The target was a bacterial acylphosphatase: MVARHIIFSGTVQGVGFRFTAHRMAARHQLTGYVRNLSDGTVEMLAQGSAGDIEDCIRDIQQSLIGHIREIKTEEAPPNPRYADFRITF

The starting binder was this nanobody, numbered sequentially along its chain: EVQLVESGGGLVKPGGSLRLSCAASGFTVSTDAMAWFRQAPGKEREFVSAIFYNGGTKYADSVKGRFTISRDNAKNSLYLQMNSLRAEDTAVYYCAALVLIIPSPTSEKYRMYWGQGTLVTVSS

Folding the sequences together gives this model.
């Protein structure tokens, strides 16, 4: 189990981004969260296998390519308190 | 240095066809997502079509069935075949690529790059 911290930049707020990310993360059985940040980006923390996280990010890219300008990922420490995947603030 | 150069735009009558080309350099088209966007006068840039590293494609509803995206890995190029053109298709068309610019396994960064655009005018 690994965790990745992901920032999506572009026209990513107000376009159903968080709903799409939630659906894709659930499909890949990931835990964590997705939320809008005040700087206009979308933050995602995803926990699971590295392959499932990568597949989830690629599914998001395919669904929302027209809205993404930049994706940045970093390793993060896993947090077992995330038992599901939620849209948060 | 990532560069994208579009060509093939022009003036065409409604119902006509055009094929746009995008020559890529500084990355390999087969390993990244590539796309076409367009911007009509007074409007925001809008998505037209994309092709992904696995060969999957996506189209805006307004162009489905009329436009076909493809790429040629040997020529490192992206194409948009546009058929049954309408006045509403008049726009500057942009080639775009979502390119991996920092490949570190612990810290990855993708960035969208844009070409300069090629004008397509559909007019009687």
């Amino acid at each position: 189990m690994v965790a990745r911290h992901i920032i999506f930049s572009g026209t990513v707020q107000g376009v159903g981004f968080r709903f799409t990310a939630h659906r894709m993360a659930a499909r890949h059985q990931l835990t964590g969260y997705v939320r809008n940040l005040s700087d206009g980006t979308v933050e995602m923390l995803a926990q699971g296998s590295a392959g499932d996280i990568e597949d989830c990010i690629r599914d998001i890219q395919q669904s929302l390519i027209g809205h993404i300008r930049e994706i940045k990922t970093e390793e993060a420490p896993p947090n077992p308190r995330y038992a599901d995947f939620r849209i948060t603030f | 240095e990532v560069q994208l150069v579009e060509s093939g735009g022009g003036l065409v009558k409604p119902g006509g066809s055009l094929r746009l080309s995008c020559a890529a350099s500084g990355f390999t088209v087969s390993t990244d997502a590539m796309a076409w966007f367009r911007q009509a006068p007074g409007k925001e840039r809008e998505f037209v079509s994309a092709i992904f590293y696995n060969g999957g494609t996506k189209y805006a509803d307004s162009v489905k069935g009329r436009f076909t995206i493809s790429r040629d890995n040997a020529k490192n190029s992206l194409y948009l075949q546009m058929n049954s053109l309408r006045a509403e298709d008049t726009a500057v068309y942009y080639c775009a690529a979502l390119v991996l610019i920092i490949p570190s396994p612990t810290s990855e960064k993708y960035r969208m790059y844009w070409g300069q655009g090629t004008l397509v005018t559909v007019s009687s």

All structures and effects on binding described here were computed, and only experiments could confirm them.

The first mutant, Met112Asp in the nanobody's CDR3, was expected to be a far weaker binder than the starting design. Met112 had rested against the target's Ile65 and Arg69 while hydrogen bonding to Arg69, backbone to backbone. With aspartate, the nanobody could no longer be placed reliably on the target. A short, charged side chain was probably a poor replacement for methionine beside a nonpolar isoleucine, even with an arginine nearby. The starting design remained the incumbent, the best design so far.

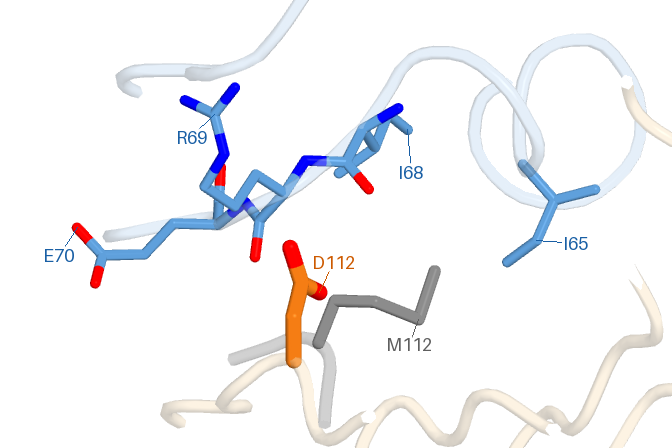
Met112Asp overlaid on the earlier pose, with the old side chain in gray, the new one in orange, and target residues Ile65, Ile68, Arg69 and Glu70 in blue. These views use one predicted model apiece and draw its polar contacts as dashes; the text follows the consensus of the predictions, so the two can differ.

Ser107Asp with Arg111Lys, both in CDR3, scored far below the incumbent. Ser107 had only grazed the target's Lys72, Thr73 and Glu74, whereas Arg111 had formed a salt bridge with its Glu70. The mutant had no dependable bound structure. Aspartate may have been repelled by Glu74, or the shorter lysine may have reached Glu70 less well, but the effects could not be separated.

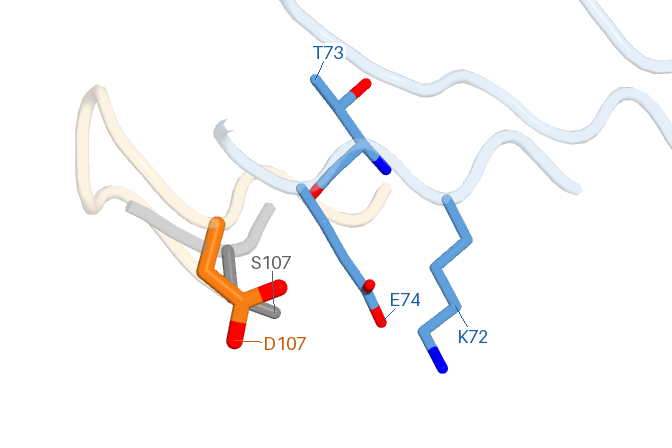
Ser107Asp beside the target's Lys72, Thr73 and Glu74.

Tyr110Phe in CDR3 left predicted binding essentially unchanged. Like tyrosine, phenylalanine lay against the target's Ile71 and kept the backbone hydrogen bond to it. The hydroxyl group therefore seemed dispensable in this design, but removing it brought no advantage, and Tyr110 stayed.

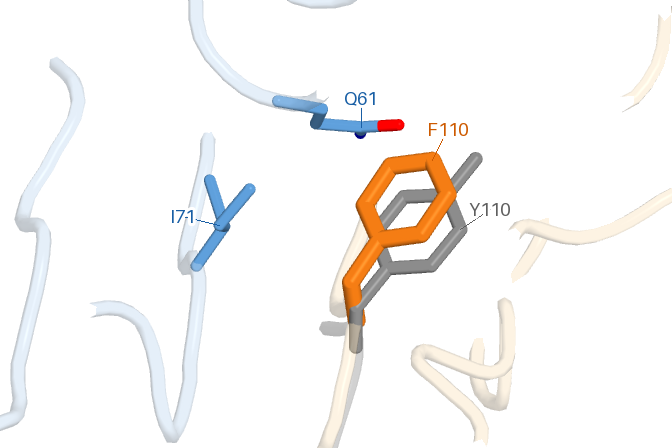
Tyr110Phe with target residues Gln61 and Ile71.

In CDR2, Phe52Asp was computed to be highly unfavorable. The phenylalanine ring had leaned on the target's Gln62, and without it no convincing binding arrangement emerged. Glutamine is polar, but its methylene groups and flat amide offer a surface for a ring, which a small carboxylate would probably cover poorly.

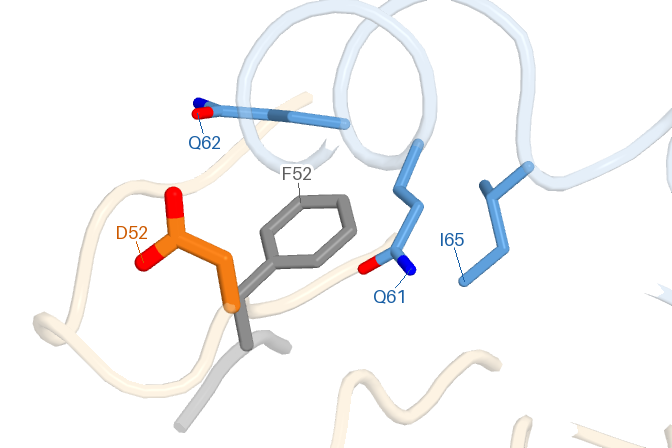
Phe52Asp near the target's Gln61, Gln62 and Ile65.

Combining Pro105Trp and Ser107Asp in CDR3 sharply reduced predicted binding. Pro105 had made no lasting contact with the target, and Ser107 had only brushed it, so lost contacts did little to explain why the mutant's placement became uncertain. Replacing a rigid proline may have altered the loop's shape. Aspartate at 107 was also a suspect, having appeared in an earlier poor mutant, though it was not tested alone.

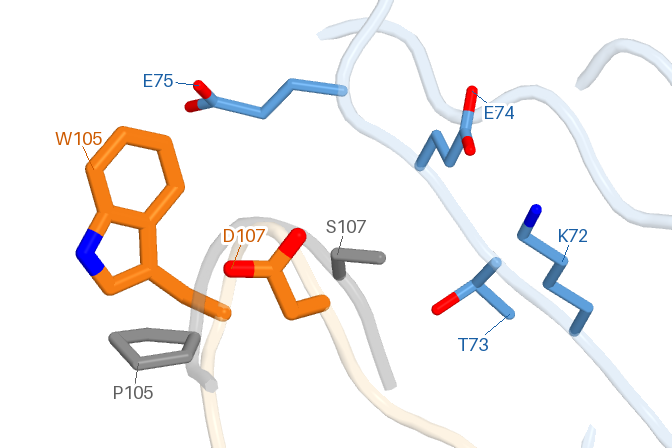
Pro105Trp and Ser107Asp overlaid on the earlier pose, alongside target residues Lys72 through Glu75.

The CDR2 substitution Lys58Leu was expected to give a much weaker binder. The nanobody's Lys58 had donated hydrogen bonds to the backbone of the target's Gln62 and Ser63, in a helical stretch. Lysine's amino group suits exposed carbonyl oxygens, while leucine's side chain cannot bond to them, which plausibly explained why the mutant lacked a well-defined complex.

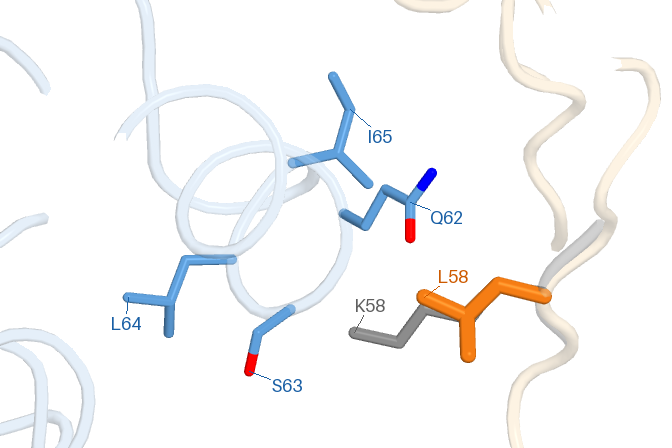
Lys58Leu overlaid on the earlier pose, with target residues Gln62 through Ile65.

Phe52Trp in CDR2 with Ser107Phe in CDR3 scored about level with the incumbent. Trp52 retained the contact with the target's Gln62 and extended to its Arg58, while Phe107 settled against its Lys72 and Glu74. Both positions evidently had room for large rings, but the added contact brought no net gain, and neither substitution was kept.

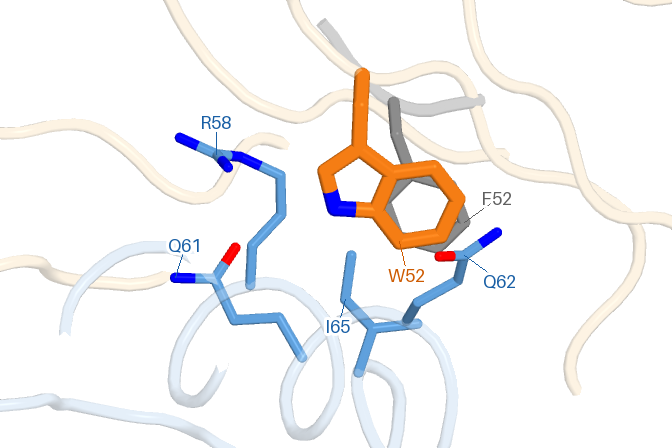
Phe52Trp among the target's Arg58, Gln61, Gln62 and Ile65.

With Tyr53Trp in CDR2, predicted binding was greatly improved. Tyrosine had lain against only the target's Arg58, whereas tryptophan spread across Arg58, Gln61 and Gln62. The broader indole ring probably covered these long helix side chains more fully. Elsewhere, the nanobody's Leu98 gained contact with target Ile68, and its Glu108 added hydrogen bonding to target Thr73. This mutant became the incumbent.

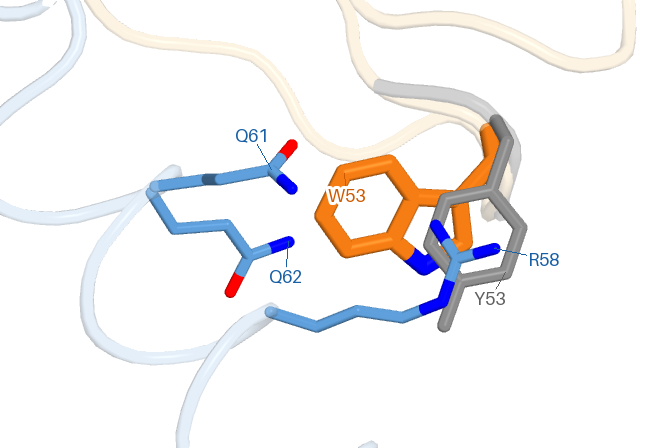
Tyr53Trp with the target's Arg58, Gln61 and Gln62.

The CDR3 pair Ser107Arg and Met112Tyr scored far below the new incumbent. Ser107 had lightly touched the target's Thr73 and Glu74, and Met112 had both packed against its Arg69 and bonded to that residue's backbone. No trustworthy pose was found for the mutant. Together with Met112Asp, this suggested that position 112 suited a flexible, nonpolar side chain, although arginine at 107 could also have been responsible.

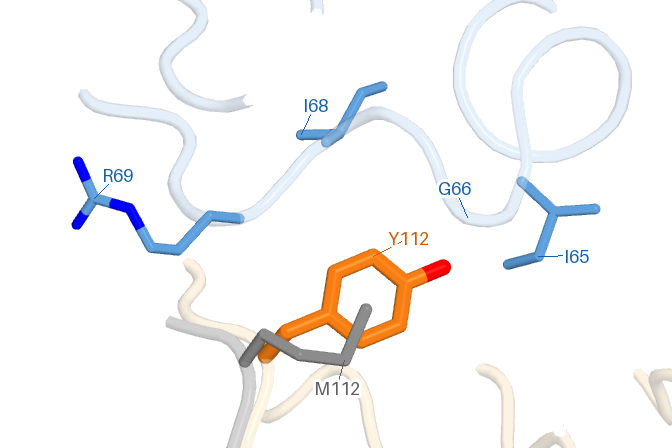
Met112Tyr near target residues Ile65, Gly66, Ile68 and Arg69.

Trp53Leu with Tyr110Glu was computed to be strongly unfavorable. It removed the CDR2 ring covering the target's Arg58, Gln61 and Gln62 along with the CDR3 ring on its Ile71, leaving the binding geometry unresolved. Leucine offers less surface than tryptophan, and glutamate is an unlikely partner for isoleucine, so either change may have hurt.

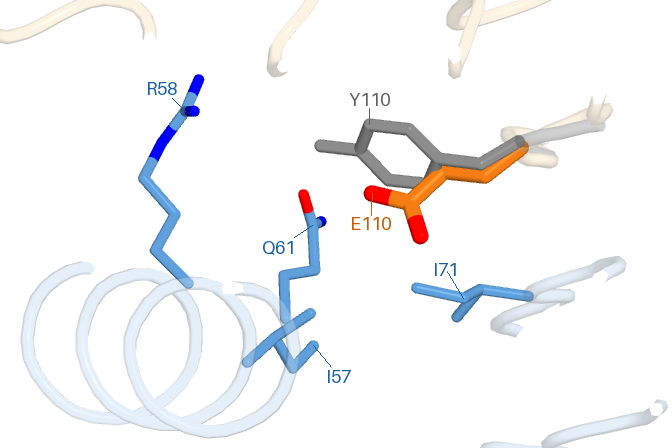
Tyr110Glu overlaid on the earlier pose, with the target's Ile57, Arg58, Gln61 and Ile71.

The mutant carrying Thr106Asn and Glu108Ser in CDR3 was expected to be a stronger binder. Asn106 kept threonine's packing and backbone hydrogen bond with the target's Glu75. Ser108 kept the backbone pairing with target Thr73, though it lost glutamate's additional hydrogen bonding there. These contacts did not explain the gain; one possibility was that shedding a negative charge helped beside a glutamate-rich target strand. Both substitutions passed into the incumbent.

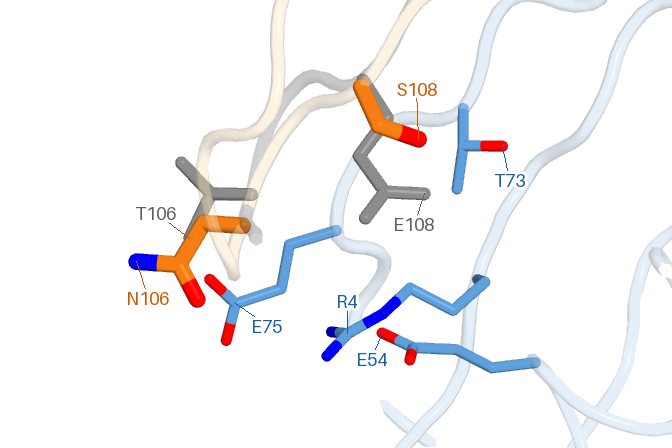
Thr106Asn and Glu108Ser with target residues Arg4, Glu54, Thr73 and Glu75.

Predicted binding was greatly reduced by Phe52Ser in CDR2 together with Leu98Tyr in CDR3. Ser52 still touched the target's Gln62 but lost phenylalanine's contact with Ile65. Tyr98 preserved leucine's contacts with target Gln61, Ile65 and Ile68 and added a hydrogen bond to the Ile68 backbone. The nanobody's Ala35 and Met112 picked up contacts with target Ile65 and Gly66, respectively, while its Asn106 stopped packing against Glu75. Losing the ring at 52, or fitting a bulkier residue at 98, apparently cost more than the new contacts returned.

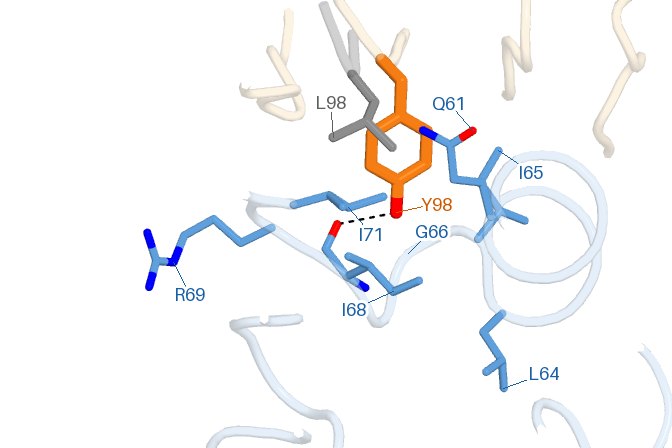
Leu98Tyr amid target residues including Gln61, Ile65 and Ile68.

Trp53Arg with Asn106Thr scored below the incumbent. In CDR3, threonine made the same contacts with the target's Glu75 as asparagine had. In CDR2, however, Arg53 found no stable partner where tryptophan had covered target Arg58 and Gln61. That made position 53 the likelier cause, perhaps aggravated by placing a positive charge near the target's arginine.

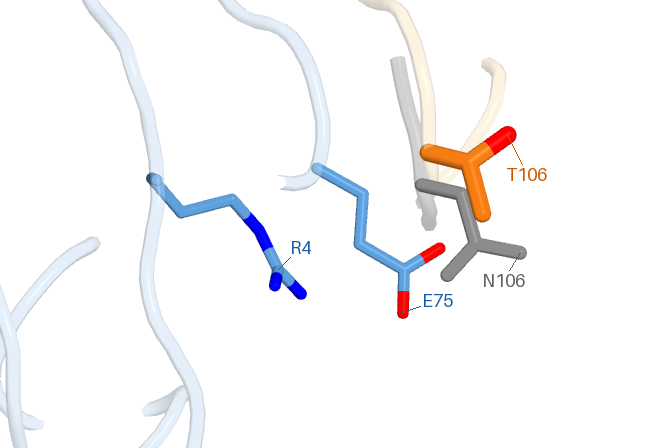
Asn106Thr beside the target's Arg4 and Glu75.

A far weaker binder was expected from Trp53Tyr with Leu98Asn. Tyr53 reached the target's Arg58 but no longer its Gln61. Asn98 merely skimmed target Gln61 and Ile68, where leucine had nestled against both and against Ile65. The earlier comparison of tyrosine and tryptophan implicated position 53, and a polar residue facing the isoleucines probably added to the loss.

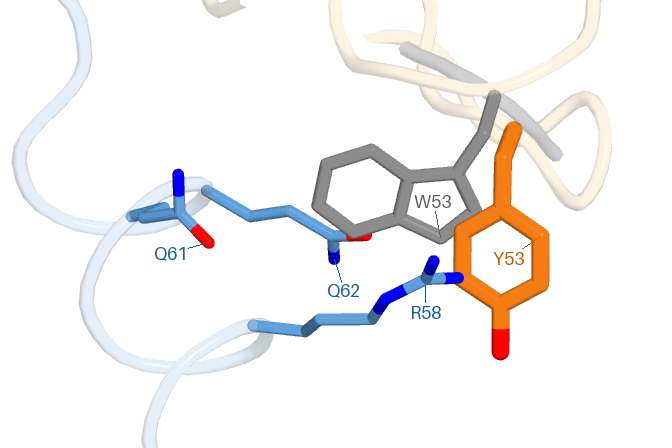
Trp53Tyr with target residues Arg58, Gln61 and Gln62.

Tyr110Trp in CDR3 was computed to be roughly neutral. Tryptophan kept the packing and backbone bond with the target's Ile71 while trading contact with Gln61 for Ile57. Nearby, the nanobody's Ser108 gained hydrogen bonds to target Thr73, and its Lys109 met target Lys72. As with phenylalanine, a different aromatic ring seemed to serve equally well, and the incumbent kept its tyrosine.

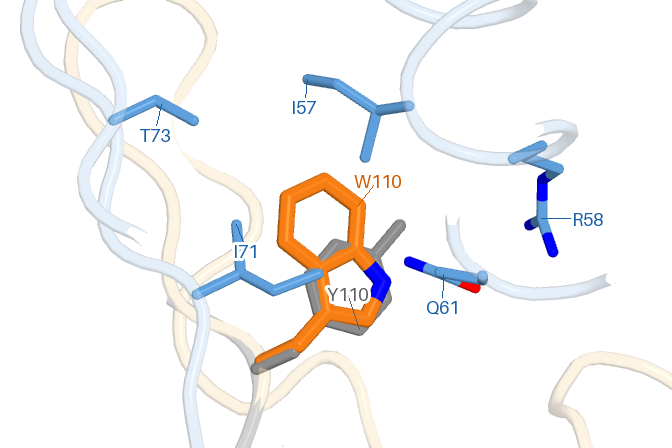
Tyr110Trp among the target's Ile57, Arg58, Gln61, Ile71 and Thr73.

Pro103Leu with Asn106Thr, both in CDR3, improved predicted binding. Pro103 had had no consistent target contact, and leucine only just reached the target's Lys72, while Thr106 preserved the contacts with its Glu75. Further along the loop, the nanobody's Ser107 gained a hydrogen bond to the target's Thr73 backbone, Lys109 packed against target Lys72, and Tyr110 bonded to target Glu54. Removing the proline may have let the loop settle more closely, though neither substitution was tested alone. This mutant became the incumbent.

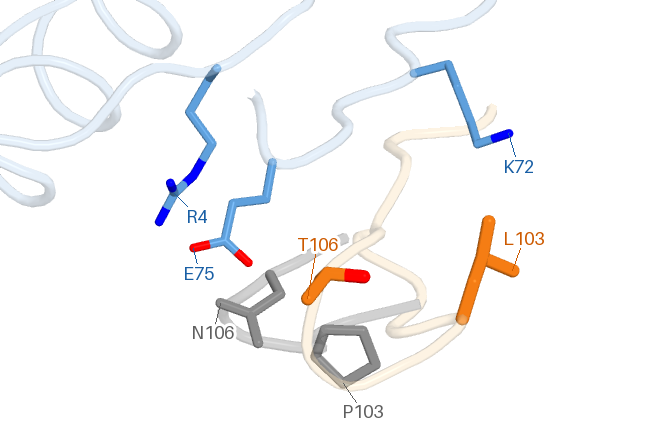
Pro103Leu and Asn106Thr with the target's Arg4, Lys72 and Glu75.

The best design overall thus carried Tyr53Trp, Pro103Leu and Glu108Ser, with position 106 back at its original threonine. It was expected to be a far stronger binder than the starting design, and its interface was predicted with confidence.

Its sequence was: EVQLVESGGGLVKPGGSLRLSCAASGFTVSTDAMAWFRQAPGKEREFVSAIFWNGGTKYADSVKGRFTISRDNAKNSLYLQMNSLRAEDTAVYYCAALVLIILSPTSSKYRMYWGQGTLVTVSS

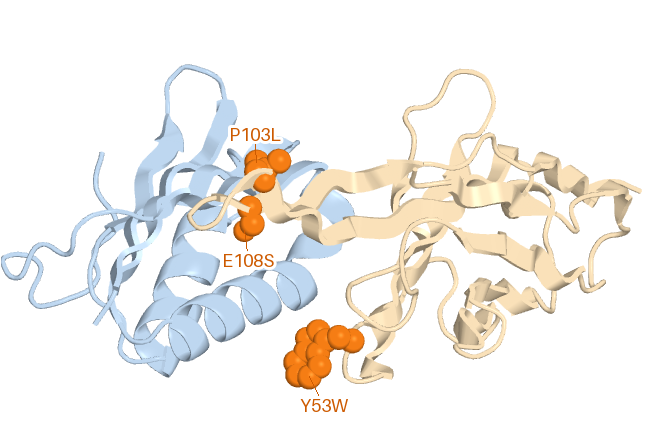
The whole final complex, with the target in pale blue, the nanobody in pale orange, and side chains that differ from the start as orange spheres.

Taken together, the predictions favored a binder that paired its CDR3 backbone with the target's strand and covered the neighboring helical surface with large side chains. Nanobody positions 106, 108, 110 and 112 bonded to the backbones of target Glu75, Thr73, Ile71 and Arg69, while Lys109 and Arg111 formed salt bridges with target Glu70. Along this loop, the favored designs had threonine or asparagine at 106, an aromatic ring at 110 and methionine at 112. Leucine at 103 and serine at 108 were also favored, each as part of a pair.

Against the helical surface, the clearest predicted preference was for tryptophan at nanobody position 53, accompanied by an aromatic ring at 52, lysine at 58 for hydrogen bonding to the target's backbone, and leucine at 98. The framework's Phe37 and Phe47 covered the patch at target Ile65 and Gly66. The predictions argued against aspartate at nanobody positions 52 or 112 and leucine at 58. On the less certain evidence of paired substitutions, they also discouraged charge at 107, glutamate at 110, replacing Leu98, and giving up the ring at 53.